# Side-chain changes in a minibinder against a bacterial tautomerase family protein

A tyrosine in a loop near the amino terminus marked the binding site on the target, a bacterial protein of the tautomerase family. It offered a partner both an aromatic ring and a hydroxyl group, and that partner was a helical minibinder of 76 residues.

Target sequence: MPLSKIEVCYSHLPTTVQALMNAVIQAQREVLQIPEHDRHIRYIEHRPEHFWIPPNKSQKYTLIEICMFYGRSIETKKKLYQTLVKNLTELGIPKDDIFILLQEQALENWGIRGGIAASEIDLGFKVEI

Starting binder sequence: SDIPGIYALFKRIARRKARLDAQGTKALAMLIEPGAKSKKAKKYYKAKFVGLGDQRHALSEIQYAAEDRLAELLAQ

In silico complex, binder last:
């Protein structure tokens, strides 16, 4: 059950915004084997003066933050980065403008089902290393 | 000061964005449509889609400047 954010300062076409969100979700489905209906993503557009870009990046700089359960292998994470970059570059985002941060959280740090720690629930699946 | 002119500019930008958004929807649909497309066709629709997006962003930059100017005028 990843929680994802896309943050930009570029005023993309509305249809591009939808395609970007779907591209991130599809990468997670393919690499992490997440159910399709499990879509926890937010899109945030900043005014350019409120979103400072690293010196060697363009205005199409795209920050992707994904918070997920702890325990995925480095090989799975690498495949996730590669798949995200592939999907976004097909939508016209330059490869060098894509920044990905994964934030792994232990199960006890997820309060779900009305305030229950995920560590106390049988989720019916296991995280591969 | 030209407050009515700024509002006219906002209206003009909104109309141009609506046309770009419609064209962008069609171009993206062609780019991601299931089935075999030639490399040349995919390259064409991607370039068109990106170009439409760049035009839309340029309009947003004009709008941001006009919004800042409007705020200055209203604060006088």

All structures were computed, and calculation alone, with no measurement, decided whether a change strengthened binding, weakened it or left it as it was.

In the starting model, the binder's second helix lay along the target loop containing that tyrosine, Tyr10, and its contacts extended from target Thr89 at one end to target Arg47 at the other. The first helix met target Pro14 and Thr15. Each mutant was made from the current lead, initially the starting design, and was compared with it.

## 1. p.Lys46Ala

Replacing Lys46 in the binder's second helix with alanine made predicted binding much weaker. The lysine had donated a hydrogen bond to the backbone of target Thr89, which a methyl side chain cannot do. The mutant could not be placed reliably on the target, so the importance of that bond was only an inference. Lys46 was kept.

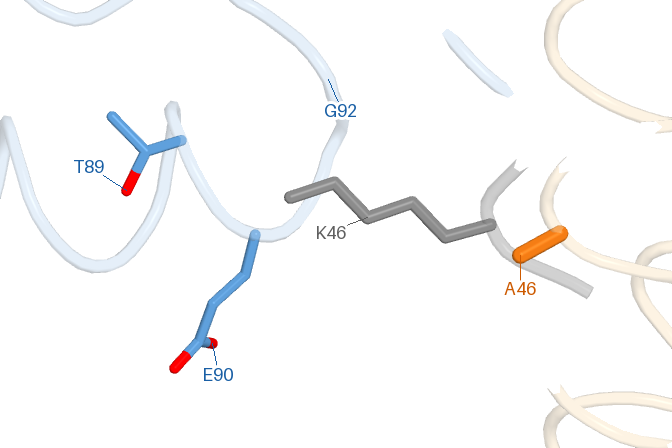
The p.Lys46Ala change, with the old side chain in gray, the new one in orange and target Thr89, Glu90 and Gly92 in blue. Throughout, dashed lines are the polar contacts of just the one model drawn; the text follows the consensus of the predictions, so the two can differ.

## 2. p.Asp68Asn

The mutant p.Asp68Asn, farther along the second helix, ranked about level with the current lead. Aspartate had formed a salt bridge with target Arg47 while lying near the like charge of target Glu49, whereas neutral asparagine made a hydrogen bond to Arg47. Binder Glu67 gained a salt bridge to that arginine, and binder Tyr64 lost its backbone hydrogen bond to it. These gains and losses may have cancelled, and the change was not adopted.

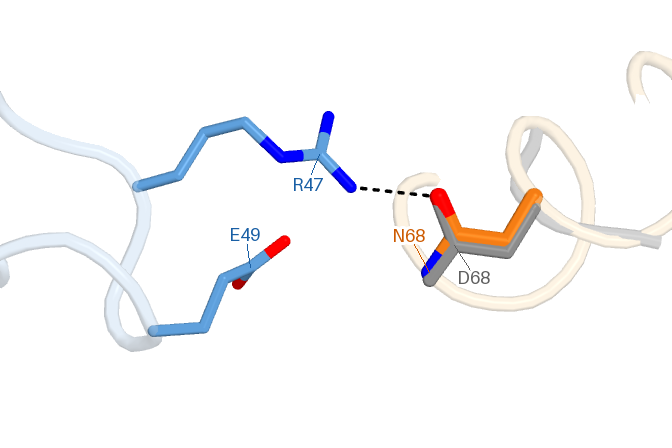
The p.Asp68Asn change beside target Arg47 and Glu49.

## 3. p.Thr25Glu

In the first helix, p.Thr25Glu left predicted binding essentially unchanged. The threonine had only grazed target Thr15, and glutamate did the same. The added length and charge apparently found no partner, and the starting design remained the current lead.

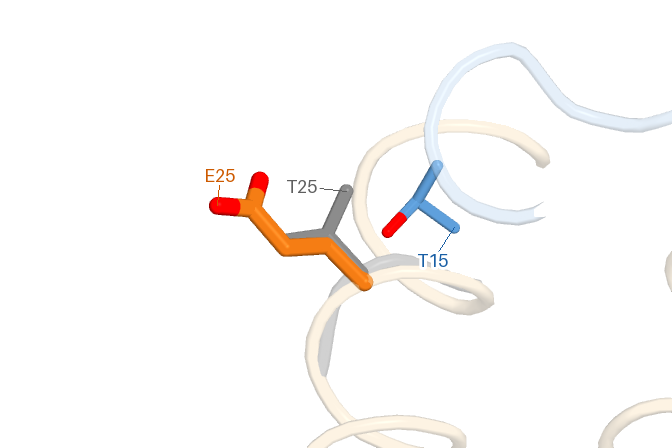
The p.Thr25Glu change shown with target Thr15.

## 4. p.His57Phe

The change p.His57Phe, in the second helix, was predicted to diminish binding sharply. Histidine had rested against target Tyr10 and formed hydrogen bonds with target Gln59 and the backbone of target Ser11. Phenylalanine preserved an aromatic ring but lacked the nitrogens needed for such bonds. No dependable arrangement of the complex emerged, which suggested that a ring alone was insufficient here, and histidine stayed.

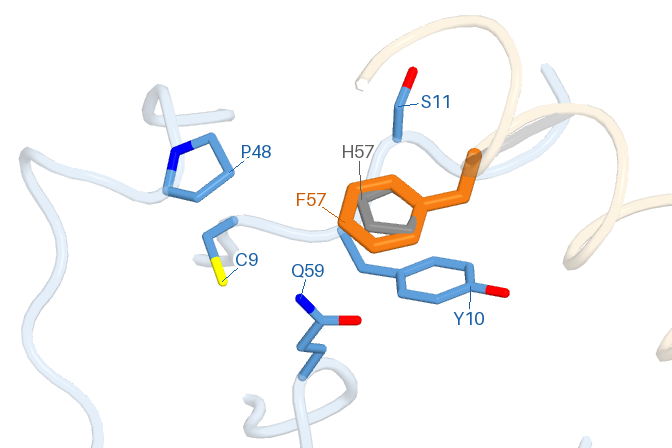
The p.His57Phe change among target Cys9, Tyr10, Ser11, Pro48 and Gln59.

## 5. p.Lys46Ile

With p.Lys46Ile, the binder ranked lower than the current lead. Isoleucine lost the hydrogen bond to the backbone of target Thr89 and merely brushed target Glu90 and Gly92, while binder His57 lost its bond to target Gln59. The larger hydrocarbon side chain may explain why the penalty was milder than with alanine, but it did not appear to substitute for the lysine's amino group. The mutant was set aside.

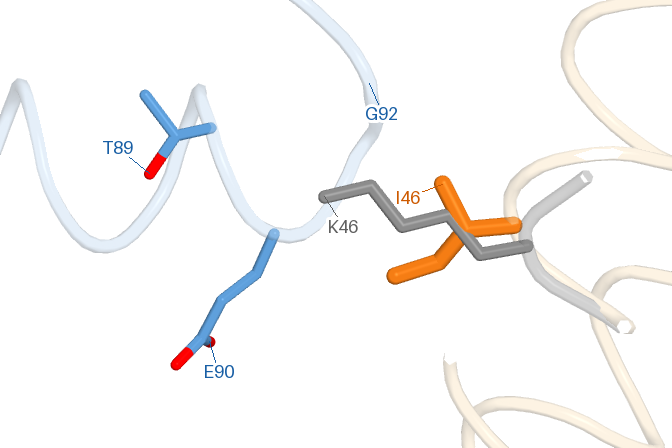
The p.Lys46Ile change near target Thr89, Glu90 and Gly92.

## 6. p.Asp68Val

Predicted binding was weaker after p.Asp68Val, and the change was dropped. Valine gave up the salt bridge to target Arg47 and made no lasting contact of its own. Binder Glu67 again paired with the arginine, as it had in the asparagine mutant. Taken together, these mutants suggested that position 68 needed a polar group able to engage Arg47, though not necessarily a charged one.

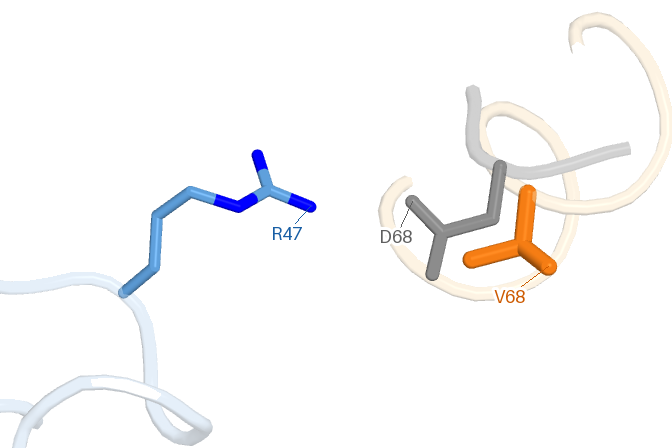
The p.Asp68Val change shown with target Arg47.

## 7. p.Leu52Glu

The second-helix mutant p.Leu52Glu ranked lower and was not carried forward. Both leucine and glutamate made only glancing contact with target Leu13, so the contacts did not explain the result. One possibility was that a carboxylate was poorly accommodated beside this nonpolar target side chain.

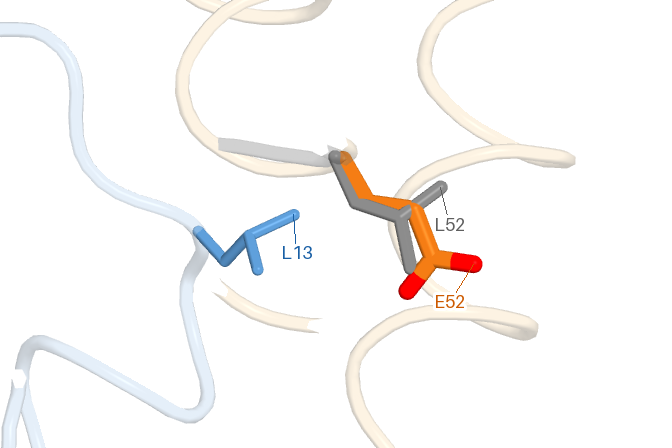
The p.Leu52Glu change next to target Leu13.

## 8. p.Asp54Met

Much weaker predicted binding followed p.Asp54Met, also in the second helix. Aspartate had made a hydrogen bond with target Tyr10 and a salt bridge with target Lys60. Methionine made neither and only skimmed the tyrosine. Binder Lys46 also lost its bond to the backbone of target Thr89, and binder Phe49 its contact with target Thr16. The carboxylate therefore seemed to help seat this whole stretch of helix, and it was retained.

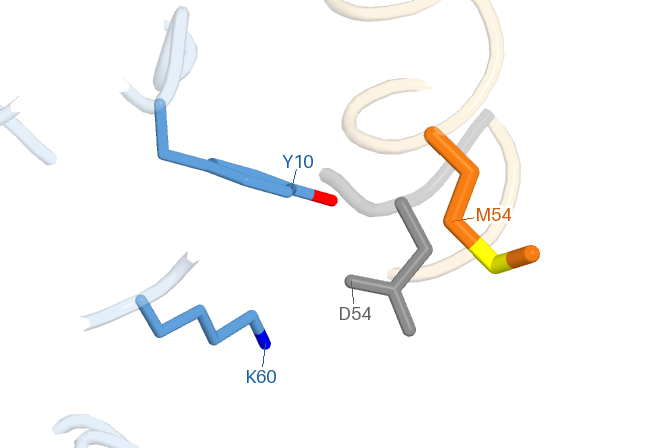
The p.Asp54Met change with target Tyr10 and Lys60.

## 9. p.Lys46Ser

The mutant p.Lys46Ser ranked far lower than the current lead and was discarded. As with alanine, its position on the target was too uncertain for new contacts to be described. Serine can donate a hydrogen bond, but it was probably too short to reach the backbone of target Thr89. The replacements tried here pointed to a need for both length and a polar tip.

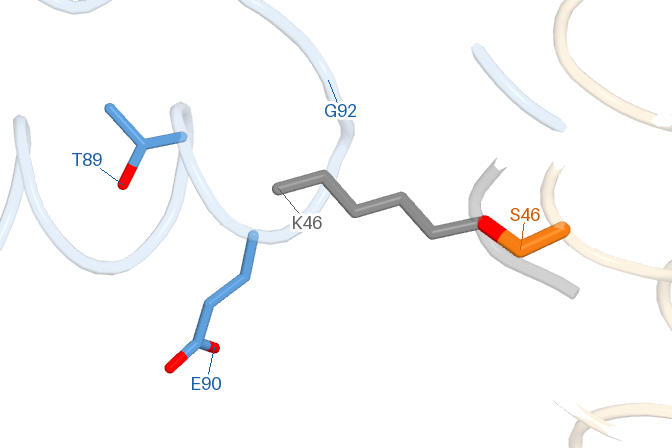
The p.Lys46Ser change alongside target Thr89, Glu90 and Gly92.

## 10. p.Glu61Asp

Shortening an acidic side chain of the second helix through p.Glu61Asp was predicted to diminish binding. Glutamate had made marginal contact with target Gln59, and aspartate made equally marginal contact with target Pro48. The charge was the same, and this small shift offered no clear explanation. Glu61 remained in place.

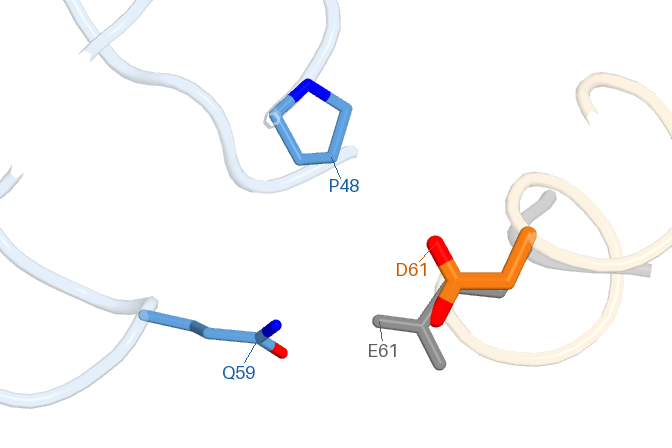
The p.Glu61Asp change shown with target Pro48 and Gln59.

## 11. p.Val50Ser

The change p.Val50Ser gave weaker predicted binding and was not kept. Valine, about a helical turn from binder Lys46, had lightly touched target Lys60 and Gly92, whereas serine touched only Lys60, again lightly. Binder Leu52 settled against target Leu13, but Lys46 lost its hydrogen bond to the backbone of target Thr89. Valine may thus have contributed indirectly, by supporting the helix or the position of its neighbour.

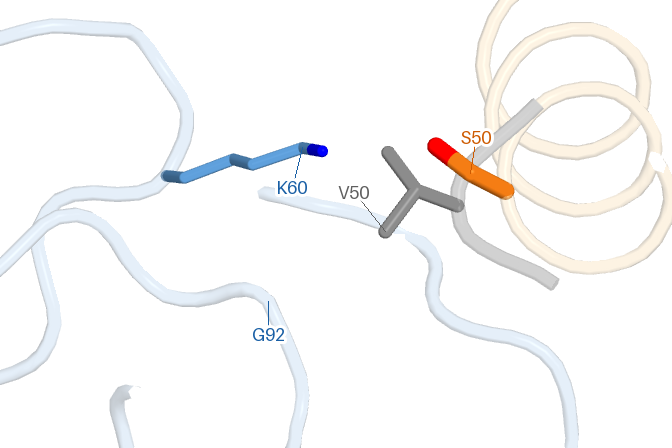
The p.Val50Ser change near target Lys60 and Gly92.

## 12. p.Asp54Glu

The mutant p.Asp54Glu ranked lower, leaving the current lead unchanged. Glutamate preserved the salt bridge with target Lys60 but lost the hydrogen bond to target Tyr10. The penalty was smaller than with methionine, suggesting that charge supplied part of this position's value and that the shorter aspartate had the geometry to engage the tyrosine as well.

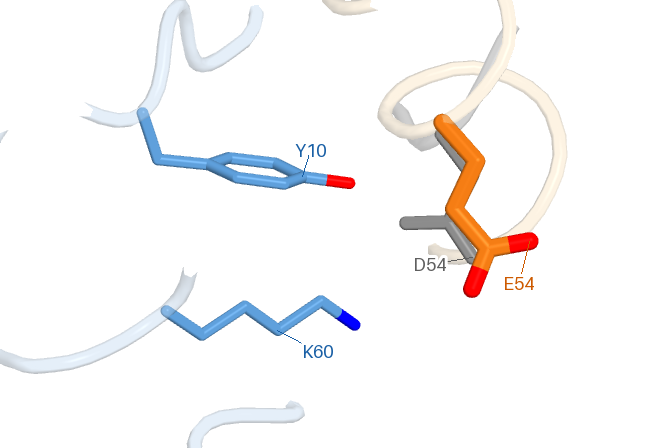
The p.Asp54Glu change beside target Tyr10 and Lys60.

## 13. p.Leu28Val

In the first helix, p.Leu28Val was predicted to diminish binding. Valine lay against target Thr15 just as leucine had, and binder Lys46 and Leu52 gained contacts with target Glu90 and Leu13, respectively. The contacts therefore did not account for the decline, although valine's shorter reach or lower helix propensity might have. The starting design was still the current lead.

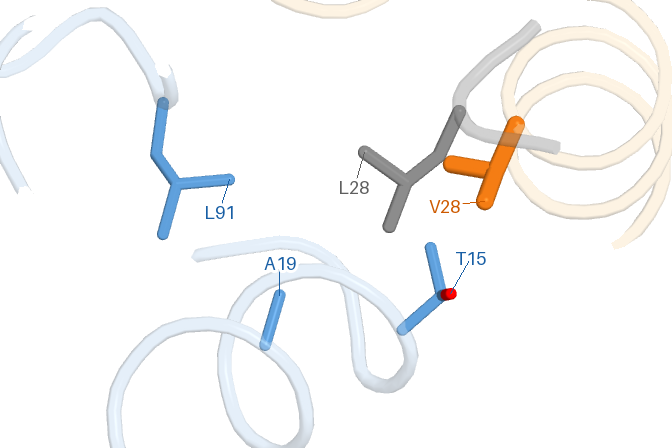
The p.Leu28Val change with target Thr15, Ala19 and Leu91.

## 14. p.Thr25Val

Predicted binding was stronger with p.Thr25Val, and this mutant became the current lead. Threonine had scarcely reached target Thr15, whereas valine nestled against it. The two side chains have nearly the same shape, with a methyl group replacing the hydroxyl. Since glutamate had made no appreciable difference here, the gain plausibly came from presenting a nonpolar surface to the target threonine.

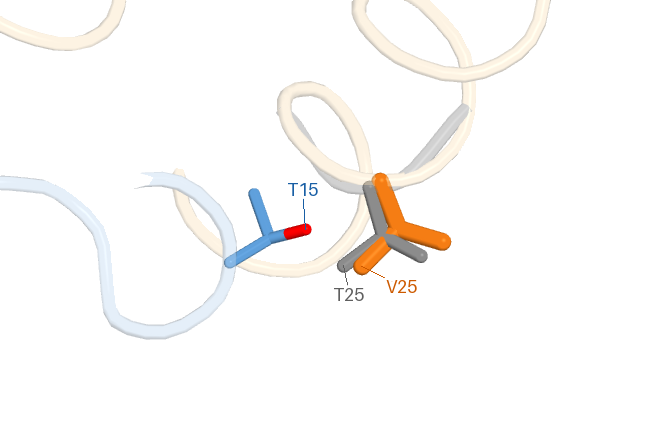
The p.Thr25Val change next to target Thr15.

## 15. p.Phe49Leu

Added to the design carrying Val25, the second-helix change p.Phe49Leu ranked higher. In the current lead, phenylalanine had contacted target Leu13, Thr15 and Thr16, and leucine kept only the contact with Leu13. Elsewhere, however, binder Leu28 came to rest on target Ala19, and binder Leu52 on target Leu13. Removing the bulky ring may have let these neighbours fit more closely. The mutant, bearing both Val25 and Leu49, became the current lead.

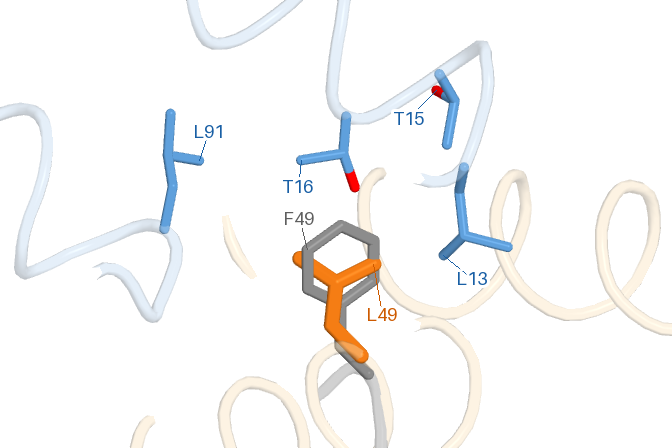
The p.Phe49Leu change among target Leu13, Thr15, Thr16 and Leu91.

## 16. p.Arg56Tyr

The change p.Arg56Tyr, in the second helix, was predicted to boost binding and was adopted. Arginine had formed a hydrogen bond with target Ser11 and lain against target Leu13 and Pro14. Tyrosine gave up that bond but covered target Ser11, His12, Leu13 and Pro14, a stretch that probably suited a broad, rigid ring.

In the first helix, binder Asp21 gained close contact with target Thr15 and a hydrogen bond to its backbone, and binder Val25 renewed its contact with the same residue. Binder Leu49 and Leu52 lost their contacts with target Leu13. The benefit could have come from the ring itself, from this rearrangement or from both.

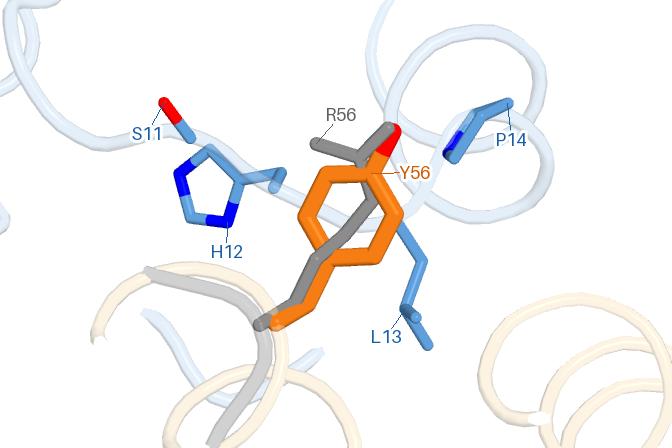
The p.Arg56Tyr change with target Ser11, His12, Leu13 and Pro14.

## The final design and what the predictions favored

The best design combined p.Thr25Val, p.Phe49Leu and p.Arg56Tyr. It ranked far higher than the starting design, and its interface was predicted with confidence.

Final binder sequence: SDIPGIYALFKRIARRKARLDAQGVKALAMLIEPGAKSKKAKKYYKAKLVGLGDQYHALSEIQYAAEDRLAELLAQ

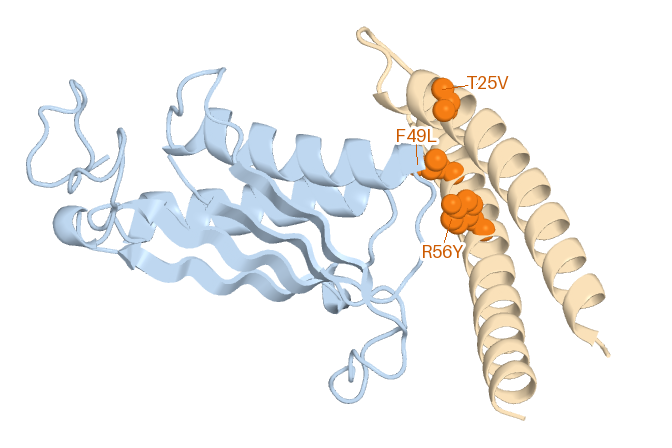
The whole final complex, with the target in pale blue, the binder in pale orange and the side chains that differ from the start as orange spheres.

The predictions favored well-placed polar groups along the binder's second helix. Position 46 called for the length and amino group of lysine, directed at the backbone of target Thr89. Position 54 was best served by aspartate, linking target Tyr10 and Lys60, and position 57 by histidine, which lay against Tyr10 while bonding to the backbone of target Ser11. Position 68 accepted aspartate or asparagine opposite target Arg47. Binder Ser60 and Tyr64 also bonded to Ser11, with Tyr64 extending to target Glu45, Arg47 and Pro48, but neither position was varied.

Around the target segment from Ser11 to Ala19, the predictions favored nonpolar and aromatic side chains of suitable size: valine at binder position 25, leucine at 28 and 49, and tyrosine at 56. Overall fit seemed to matter more than the contacts of any one residue, since Leu49 was preferred to a phenylalanine that touched more of the target.

The changes to avoid were short or nonpolar residues at binder position 46, methionine or glutamate at 54, phenylalanine at 57, and valine at 28 or 68. Serine at 50, glutamate at 52 and aspartate at 61 also weakened predicted binding, so even residues at the fringe of this interface could not be assumed free to vary.